Q: A phenylalanine on one helix of the target stands out at this site. What surrounds it?

A: The target is a thiamine-binding protein domain-containing protein from the TACK group, possibly just one domain of it. Near that ring lie a tyrosine, several charged side chains and a helix ending in a glycine-rich loop. The structures here are models, so every effect on binding is a prediction, not a measurement.

Q: The target sequence is: MVHAEISIYPMGTQSTSASFYIAKSIEAIRGLEGVRHEITPMGTLLEARTLGEIFEAADMMCEAVHNLGVGRVEVVLKVDSRRDKAQSMDDKMGSVKKHLGQDI

The starting minibinder, our first parent, is: SAELIAEIRREFRAYLDEGASPPPVFRLLRQLSLEEADAVQKEMVEAMYAHPDFTDADHQRYLAALERYFEEAMQDPEYRRRWEAQ

Structure prediction before any mutation:
Amino acid sequence: MVHAEISIYPMGTQSTSASFYIAKSIEAIRGLEGVRHEITPMGTLLEARTLGEIFEAADMMCEAVHNLGVGRVEVVLKVDSRRDKAQSMDDKMGSVKKHLGQDI
Amino acid sequence: SAELIAEIRREFRAYLDEGASPPPVFRLLRQLSLEEADAVQKEMVEAMYAHPDFTDADHQRYLAALERYFEEAMQDPEYRRRWEAQ
């Protein structure tokens, strides 16, 4: 499995509008059958079988922001490609994910 | 809605050519389905970048108008319901 954390920073936009651009980027990948995602306070977690699927998802997320008229986007993508053990996003997020309360 | 899309195209072309205040095109976009609006939005952005006289200042005015429109649209409960349901 391949895991990634992606953070998208639209440049030249108002900071109060960031959630709008981020929401559009996540919407762009919602239909990808081979890519799972989870929104976190630090960014968006991605899970796929291949590096190519992670890069495709990141490309689509960035393109969605550009398609709204943002001319410059900074993307930070941290990738963990693992072939020696199967591990899901649920395994990494385990009991912490299942115990997240409404106060988070 | 071909007629609405044609109107949006005319309004945005006038904005690009004349440098006027952002037209009510964003208000017209919300009358389209989300899929139609996204496609038309992408087309408008591509035309904007291809326009030989479009400046950095024009770009910043466009982004400010888009962001203001979104903030104002989210104050409308009907629009917010549509946005959140997608």

What happens to the binder with histidine in place of Val45, phenylalanine in place of Tyr62 and methionine in place of Leu66?

A: Val45 rests on the target's Leu68 and Gly69, Tyr62 hydrogen-bonds to the Leu68 backbone, and Leu66 touches Phe20 and Leu68. The variant comes out far behind in the prediction, with no reliable binding position. Phenylalanine lacks the hydroxyl for that bond, but any of the three substitutions could be responsible.

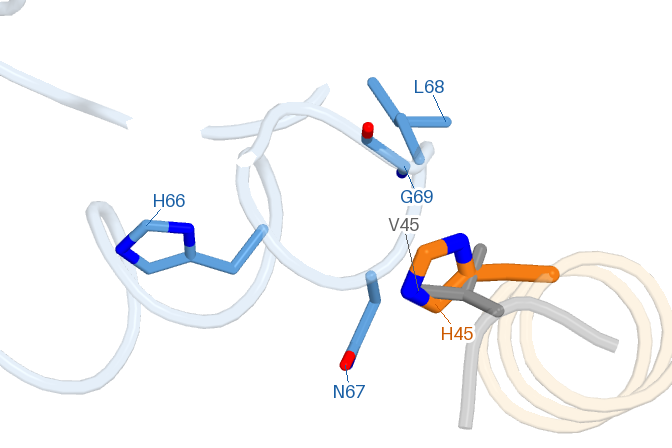
Histidine in place of Val45 near target residues His66 to Gly69, with the old side chain gray, the new one orange and the target's residues blue. The close-ups each come from a single predicted structure, whose polar contacts are dashed; the text follows the consensus of the predictions, so the two can differ.

Q: What about alanine in place of Gln41, threonine in place of Met48 and histidine in place of Tyr49?

A: Gln41 lies against the target's Leu68, Met48 grazes Gly69, and Tyr49 hydrogen-bonds to the backbone of Gly69 and Gly71. The prediction puts this far behind the parent and cannot place it confidently. Perhaps histidine is too short to reach the loop as tyrosine does.

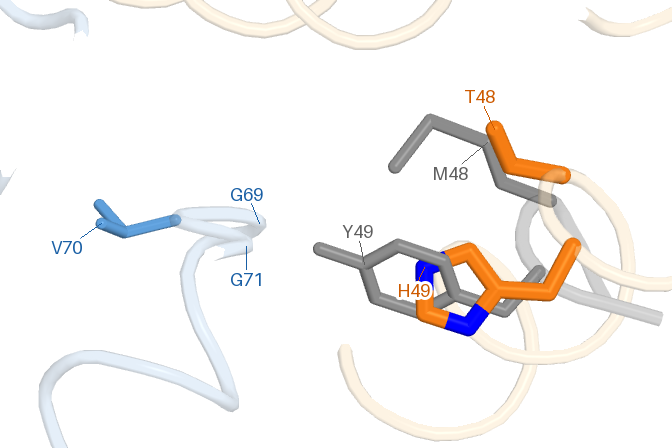
Histidine in place of Tyr49 and threonine in place of Met48, overlaid on the parent's pose near target Gly69, Val70 and Gly71.

Q: And tryptophan in place of Gln41, glutamate in place of Val45 and leucine in place of Met48?

A: All three original residues face the target's Leu68 or Gly69. This variant comes out far behind, its modeled position uncertain. A bulky ring and a negative charge may both fit poorly against leucine and backbone carbonyls.

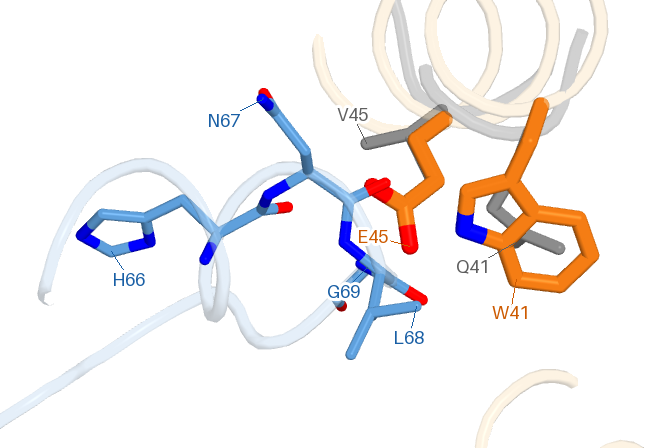
Glutamate in place of Val45 and tryptophan in place of Gln41, overlaid on the parent's pose near target His66 to Gly69.

Q: How about lysine in place of Leu34, asparagine in place of Asp38 and asparagine in place of His59?

A: Leu34 has no lasting contact, Asp38 sits near the target's similarly charged Glu27, and His59 hydrogen-bonds to the Gly69 backbone. The variant comes out ahead in the prediction and becomes the parent. Lys34 forms a salt bridge with Glu27, though close to the target's positive Arg30. Asn38 hydrogen-bonds to Lys24 and Glu27, and Asn59 keeps the Gly69 bond, while the binder's Tyr62 loses its bond to Leu68. Better charge matching around Glu27 plausibly helps.

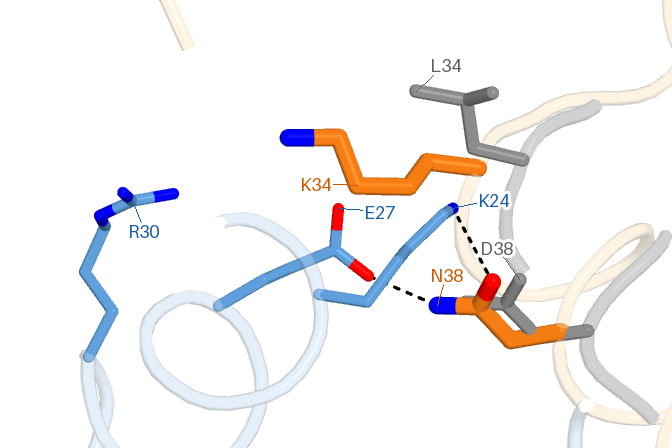
Asparagine in place of Asp38 and lysine in place of Leu34, with target Lys24, Glu27 and Arg30.

Q: What follows from valine in place of Lys34, leucine in place of Lys42 and leucine in place of Val45?

A: Lys34 pairs with the target's Glu27, Lys42 leans on Asn67, and Val45 touches Asn67 through Gly69. Predicted binding falls far behind, and no dependable arrangement emerges. Nonpolar groups facing polar partners could be the trouble, as could crowding at binder position 45.

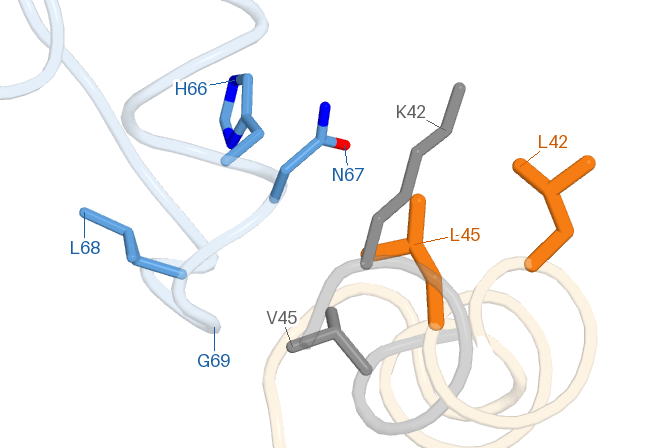
Leucine in place of both Val45 and Lys42, overlaid on the parent's pose near target His66 to Gly69.

Q: Suppose the binder has histidine in place of Tyr49, lysine in place of Asn59 and tyrosine in place of Leu66?

A: Tyr49 and Asn59 both hydrogen-bond to the target's Gly69 backbone, and Leu66 meets Phe20. The combination lands far behind in the prediction, without a trustworthy pose. Altering both partners of Gly69 may loosen the hold on the loop, and tyrosine may crowd Phe20.

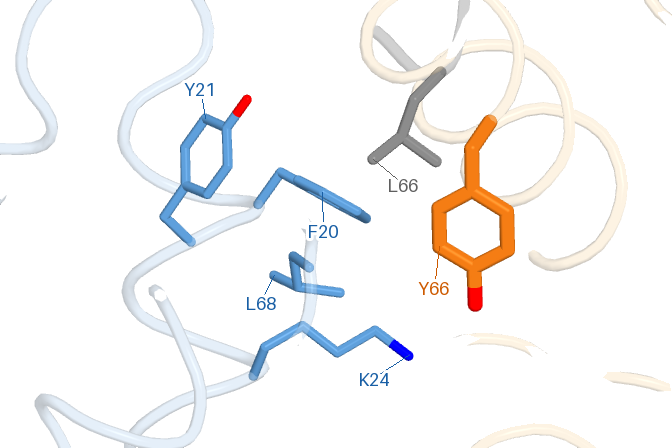
Tyrosine in place of Leu66, with target Phe20, Tyr21, Lys24 and Leu68.

Q: What of asparagine in place of Lys34, aspartate in place of Asn38 and alanine in place of Val45?

A: Lys34 and Asn38 engage the target's Glu27, Asn38 also bonds to Lys24, and Val45 covers Asn67 through Gly69. This comes out far behind, and the model cannot settle on a placement. Returning a negative charge beside Glu27 while removing the positive one is a possible cause.

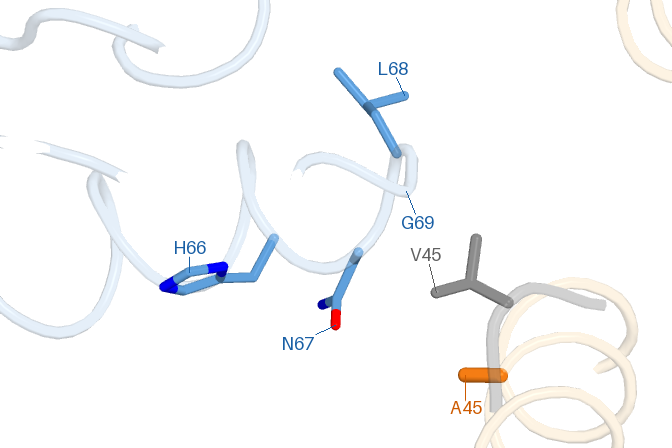
Alanine in place of Val45, overlaid on the parent's pose near target His66 to Gly69.

Q: And phenylalanine in place of Arg30, asparagine in place of Lys34 and phenylalanine in place of Ala37?

A: The binder's Arg30 and Ala37 make no consistent contact, while Lys34 has its salt bridge to the target's Glu27. The prediction puts the variant ahead, so all three carry forward. Phe30 reaches the target's Phe20, Phe37 settles against Phe20, Lys24 and Leu68, and Asn34 still touches Glu27. The binder's Gln41, Gln60 and Glu67 also gain hydrogen bonds. Burying more nonpolar surface probably outweighs the lost salt bridge, though no substitution is isolated.

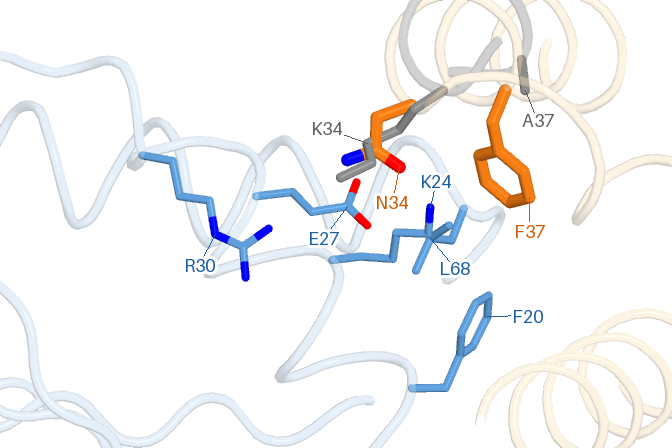
Asparagine in place of Lys34 and phenylalanine in place of Ala37, with target Phe20, Lys24, Glu27, Arg30 and Leu68.

Q: What does tyrosine in place of Phe37 do alone?

A: Phe37 sits among the target's Phe20, Lys24 and Leu68. Tyrosine comes out behind in the prediction. It keeps Lys24 and Leu68 but loses Phe20, suggesting that the added hydroxyl is awkward in this largely nonpolar spot.

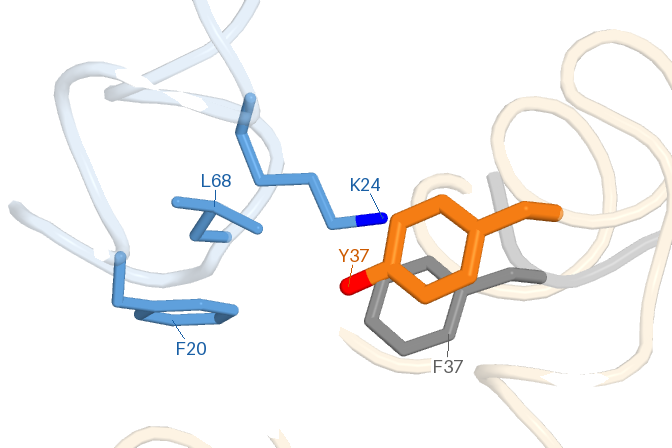
Tyrosine in place of Phe37, with target Phe20, Lys24 and Leu68.

Q: How about isoleucine in place of Phe30 and phenylalanine in place of Val45?

A: Phe30 touches the target's Phe20, and Val45 touches Leu68 and Gly69. The pair ends up far behind, with no convincing modeled complex. Isoleucine may give up useful ring-to-ring contact, or phenylalanine may be too large so near the loop.

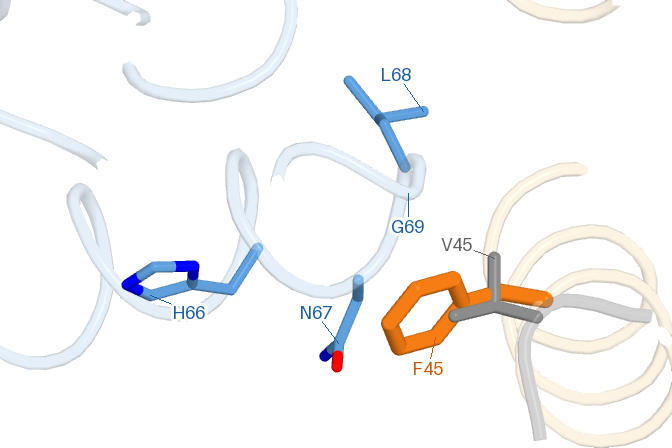
Phenylalanine in place of Val45, with target His66 to Gly69.

Q: And valine in place of Phe37?

A: The parent's ring spans the target's Phe20, Lys24 and Leu68. With valine, the design comes out far behind in the prediction. Val37 only brushes Lys24, and the binder's Gln41 loses its hold on Leu68. Being nonpolar is apparently not enough: this position also needs the size to fill the space.

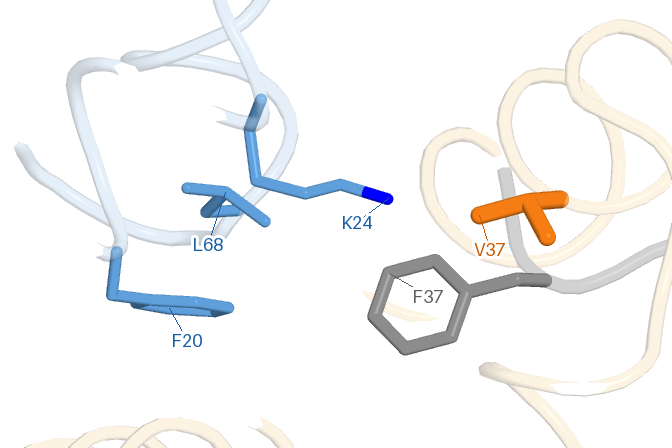
Valine in place of Phe37, with target Phe20, Lys24 and Leu68.

Q: What about phenylalanine in place of Asn38 and methionine in place of Gln60?

A: In this parent, Asn38 only skims the target's Lys24 and Glu27, and Gln60 hydrogen-bonds to the Gly12 backbone. The prediction leaves the variant behind. Phe38 contacts Lys24, Glu27, Ala28 and Ala64, and Met60 contacts Thr13 and Gln14, but the binder's Phe37 loses Phe20. The added contact may not repay covering polar groups with side chains that cannot bond well to them.

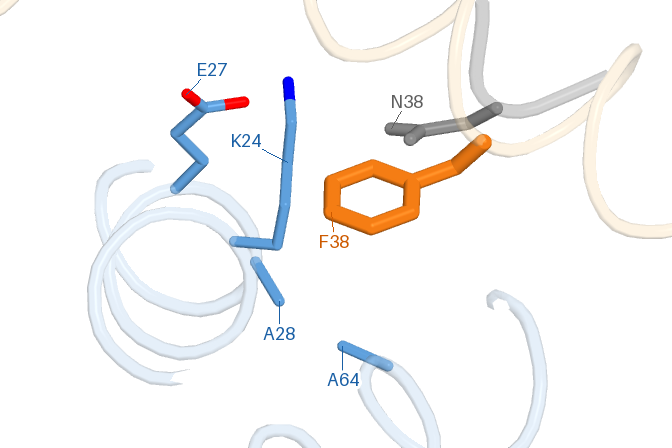
Phenylalanine in place of Asn38, with target Lys24, Glu27, Ala28 and Ala64.

Q: What happens with only alanine in place of Gln41?

A: Gln41 lies on the target's Leu68 and hydrogen-bonds to its backbone. Alanine comes out ahead in the prediction, giving a new parent. It hardly touches Asn67 or Leu68, but the binder's Val45 regains Asn67, and its Glu67 gains contacts with Gln14 and Ser17. Other hydrogen bonds disappear, so the contacts do not fully explain the gain. A smaller side chain may let the helix seat better.

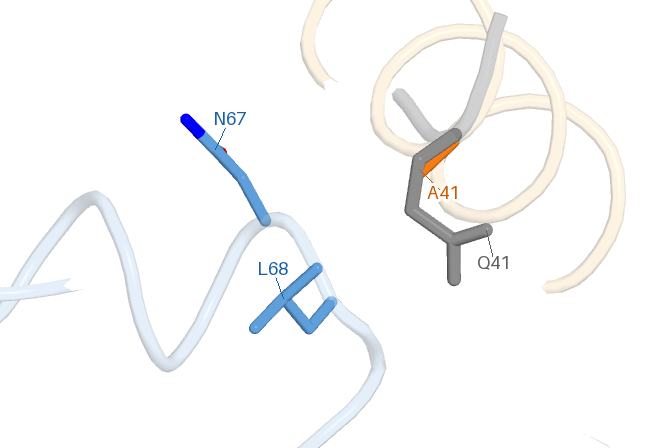
Alanine in place of Gln41, with target Asn67 and Leu68.

Q: And leucine in place of Asn34 with aspartate in place of Asn38?

A: Both asparagines now hydrogen-bond to the target's Glu27, and Asn38 also bonds to Lys24. This variant trails the parent in the prediction. Leu34 makes only glancing contact, Asp38 gains a salt bridge to Lys24 but sits near Glu27, and the binder's Phe30 loses Phe20. Repulsion and lost hydrogen bonds likely cost more than the salt bridge returns.

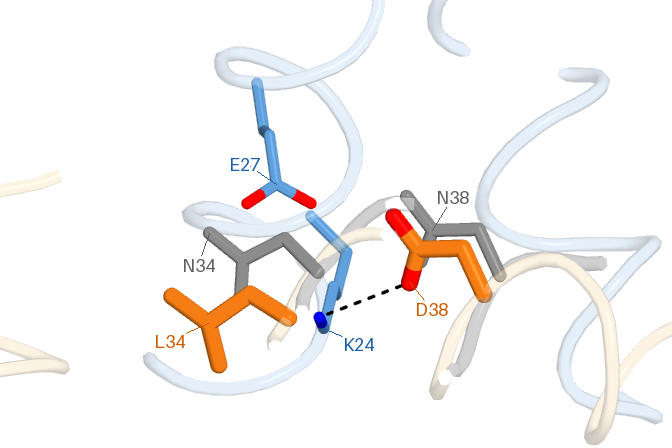
Aspartate in place of Asn38 and leucine in place of Asn34, with target Lys24 and Glu27.

Q: What of arginine in place of Lys42, alanine in place of Leu63 and lysine in place of Glu67?

A: Lys42 touches the target's Asn67, Leu63 covers Gly69 and Val70, and the binder's Glu67 hydrogen-bonds to Ser17, Tyr21 and the Gln14 backbone. The variant comes out far behind, with no binding position predicted confidently. Lysine cannot accept hydrogen bonds as glutamate does, and alanine covers less of the loop, so either could contribute.

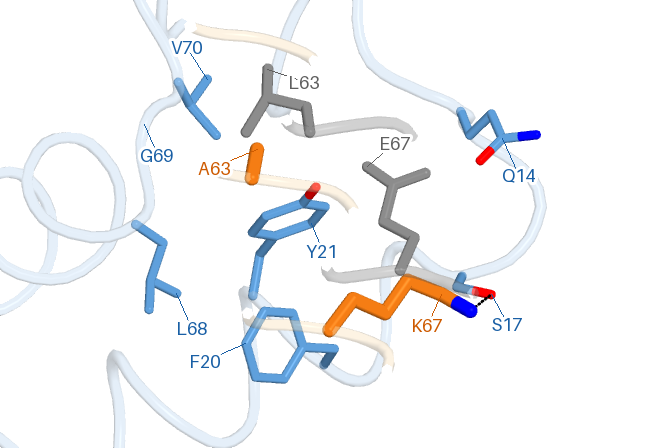
Lysine in place of Glu67 and alanine in place of Leu63, with target Gln14, Ser17, Phe20, Tyr21 and Leu68 to Val70.

Q: How about alanine in place of Val45 and phenylalanine in place of Tyr79?

A: Val45 touches the target's Asn67 through Gly69, while Tyr79 has no regular contact. The pair comes out ahead in the prediction and is kept. Ala45 touches only Asn67, and Phe79 stays clear of the target. The binder's Lys42 gains a backbone-to-backbone hydrogen bond with Asn67, and Tyr49 trades its Gly69 bond for one to the His66 backbone. Alanine may allow a closer approach, although it is not tested alone and earlier fell far behind alongside different substitutions.

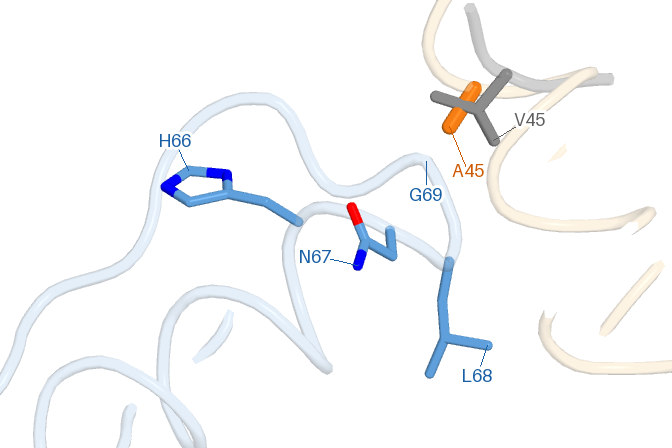
Alanine in place of Val45, with target His66 to Gly69.

Q: Which design is best overall?

A: That last variant, which comes out far ahead of the start in the prediction and has a confidently modeled interface. It carries Phe30, Asn34, Phe37, Asn38, Ala41, Ala45, Asn59 and Phe79.

Its sequence is: SAELIAEIRREFRAYLDEGASPPPVFRLLFQLSNEEFNAVAKEMAEAMYAHPDFTDADNQRYLAALERYFEEAMQDPEFRRRWEAQ

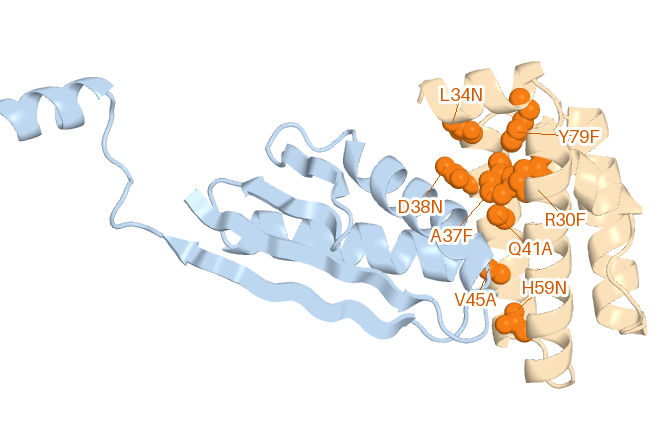
The final complex, with the target pale blue, the binder pale orange and side chains that differ from the start as orange spheres.

Q: What does this target want from a binder?

A: The predictions favor nonpolar cover for the target's Phe20, supplied by the binder's Phe30, Leu66, Phe70 and Trp83, with Phe37 against the target's Lys24 and Leu68. Near the target's Lys24 and Glu27, they favor neutral hydrogen-bonding side chains such as asparagine at binder positions 34 and 38.

Small residues at 41 and 45 seem to let Lys42 bond through its backbone to the target's Asn67. The binder's Tyr49 and Asn59 hydrogen-bond to the target's backbone along the glycine-rich loop, Leu63 covers that loop, and Glu67 bonds to the target's Ser17 and Tyr21.

The clearest substitutions to avoid are valine and tyrosine at binder position 37. Variants with aspartate at 38, anything larger than valine at 45, histidine at 49 or lysine at 67 also come out behind in the prediction, though always alongside other changes.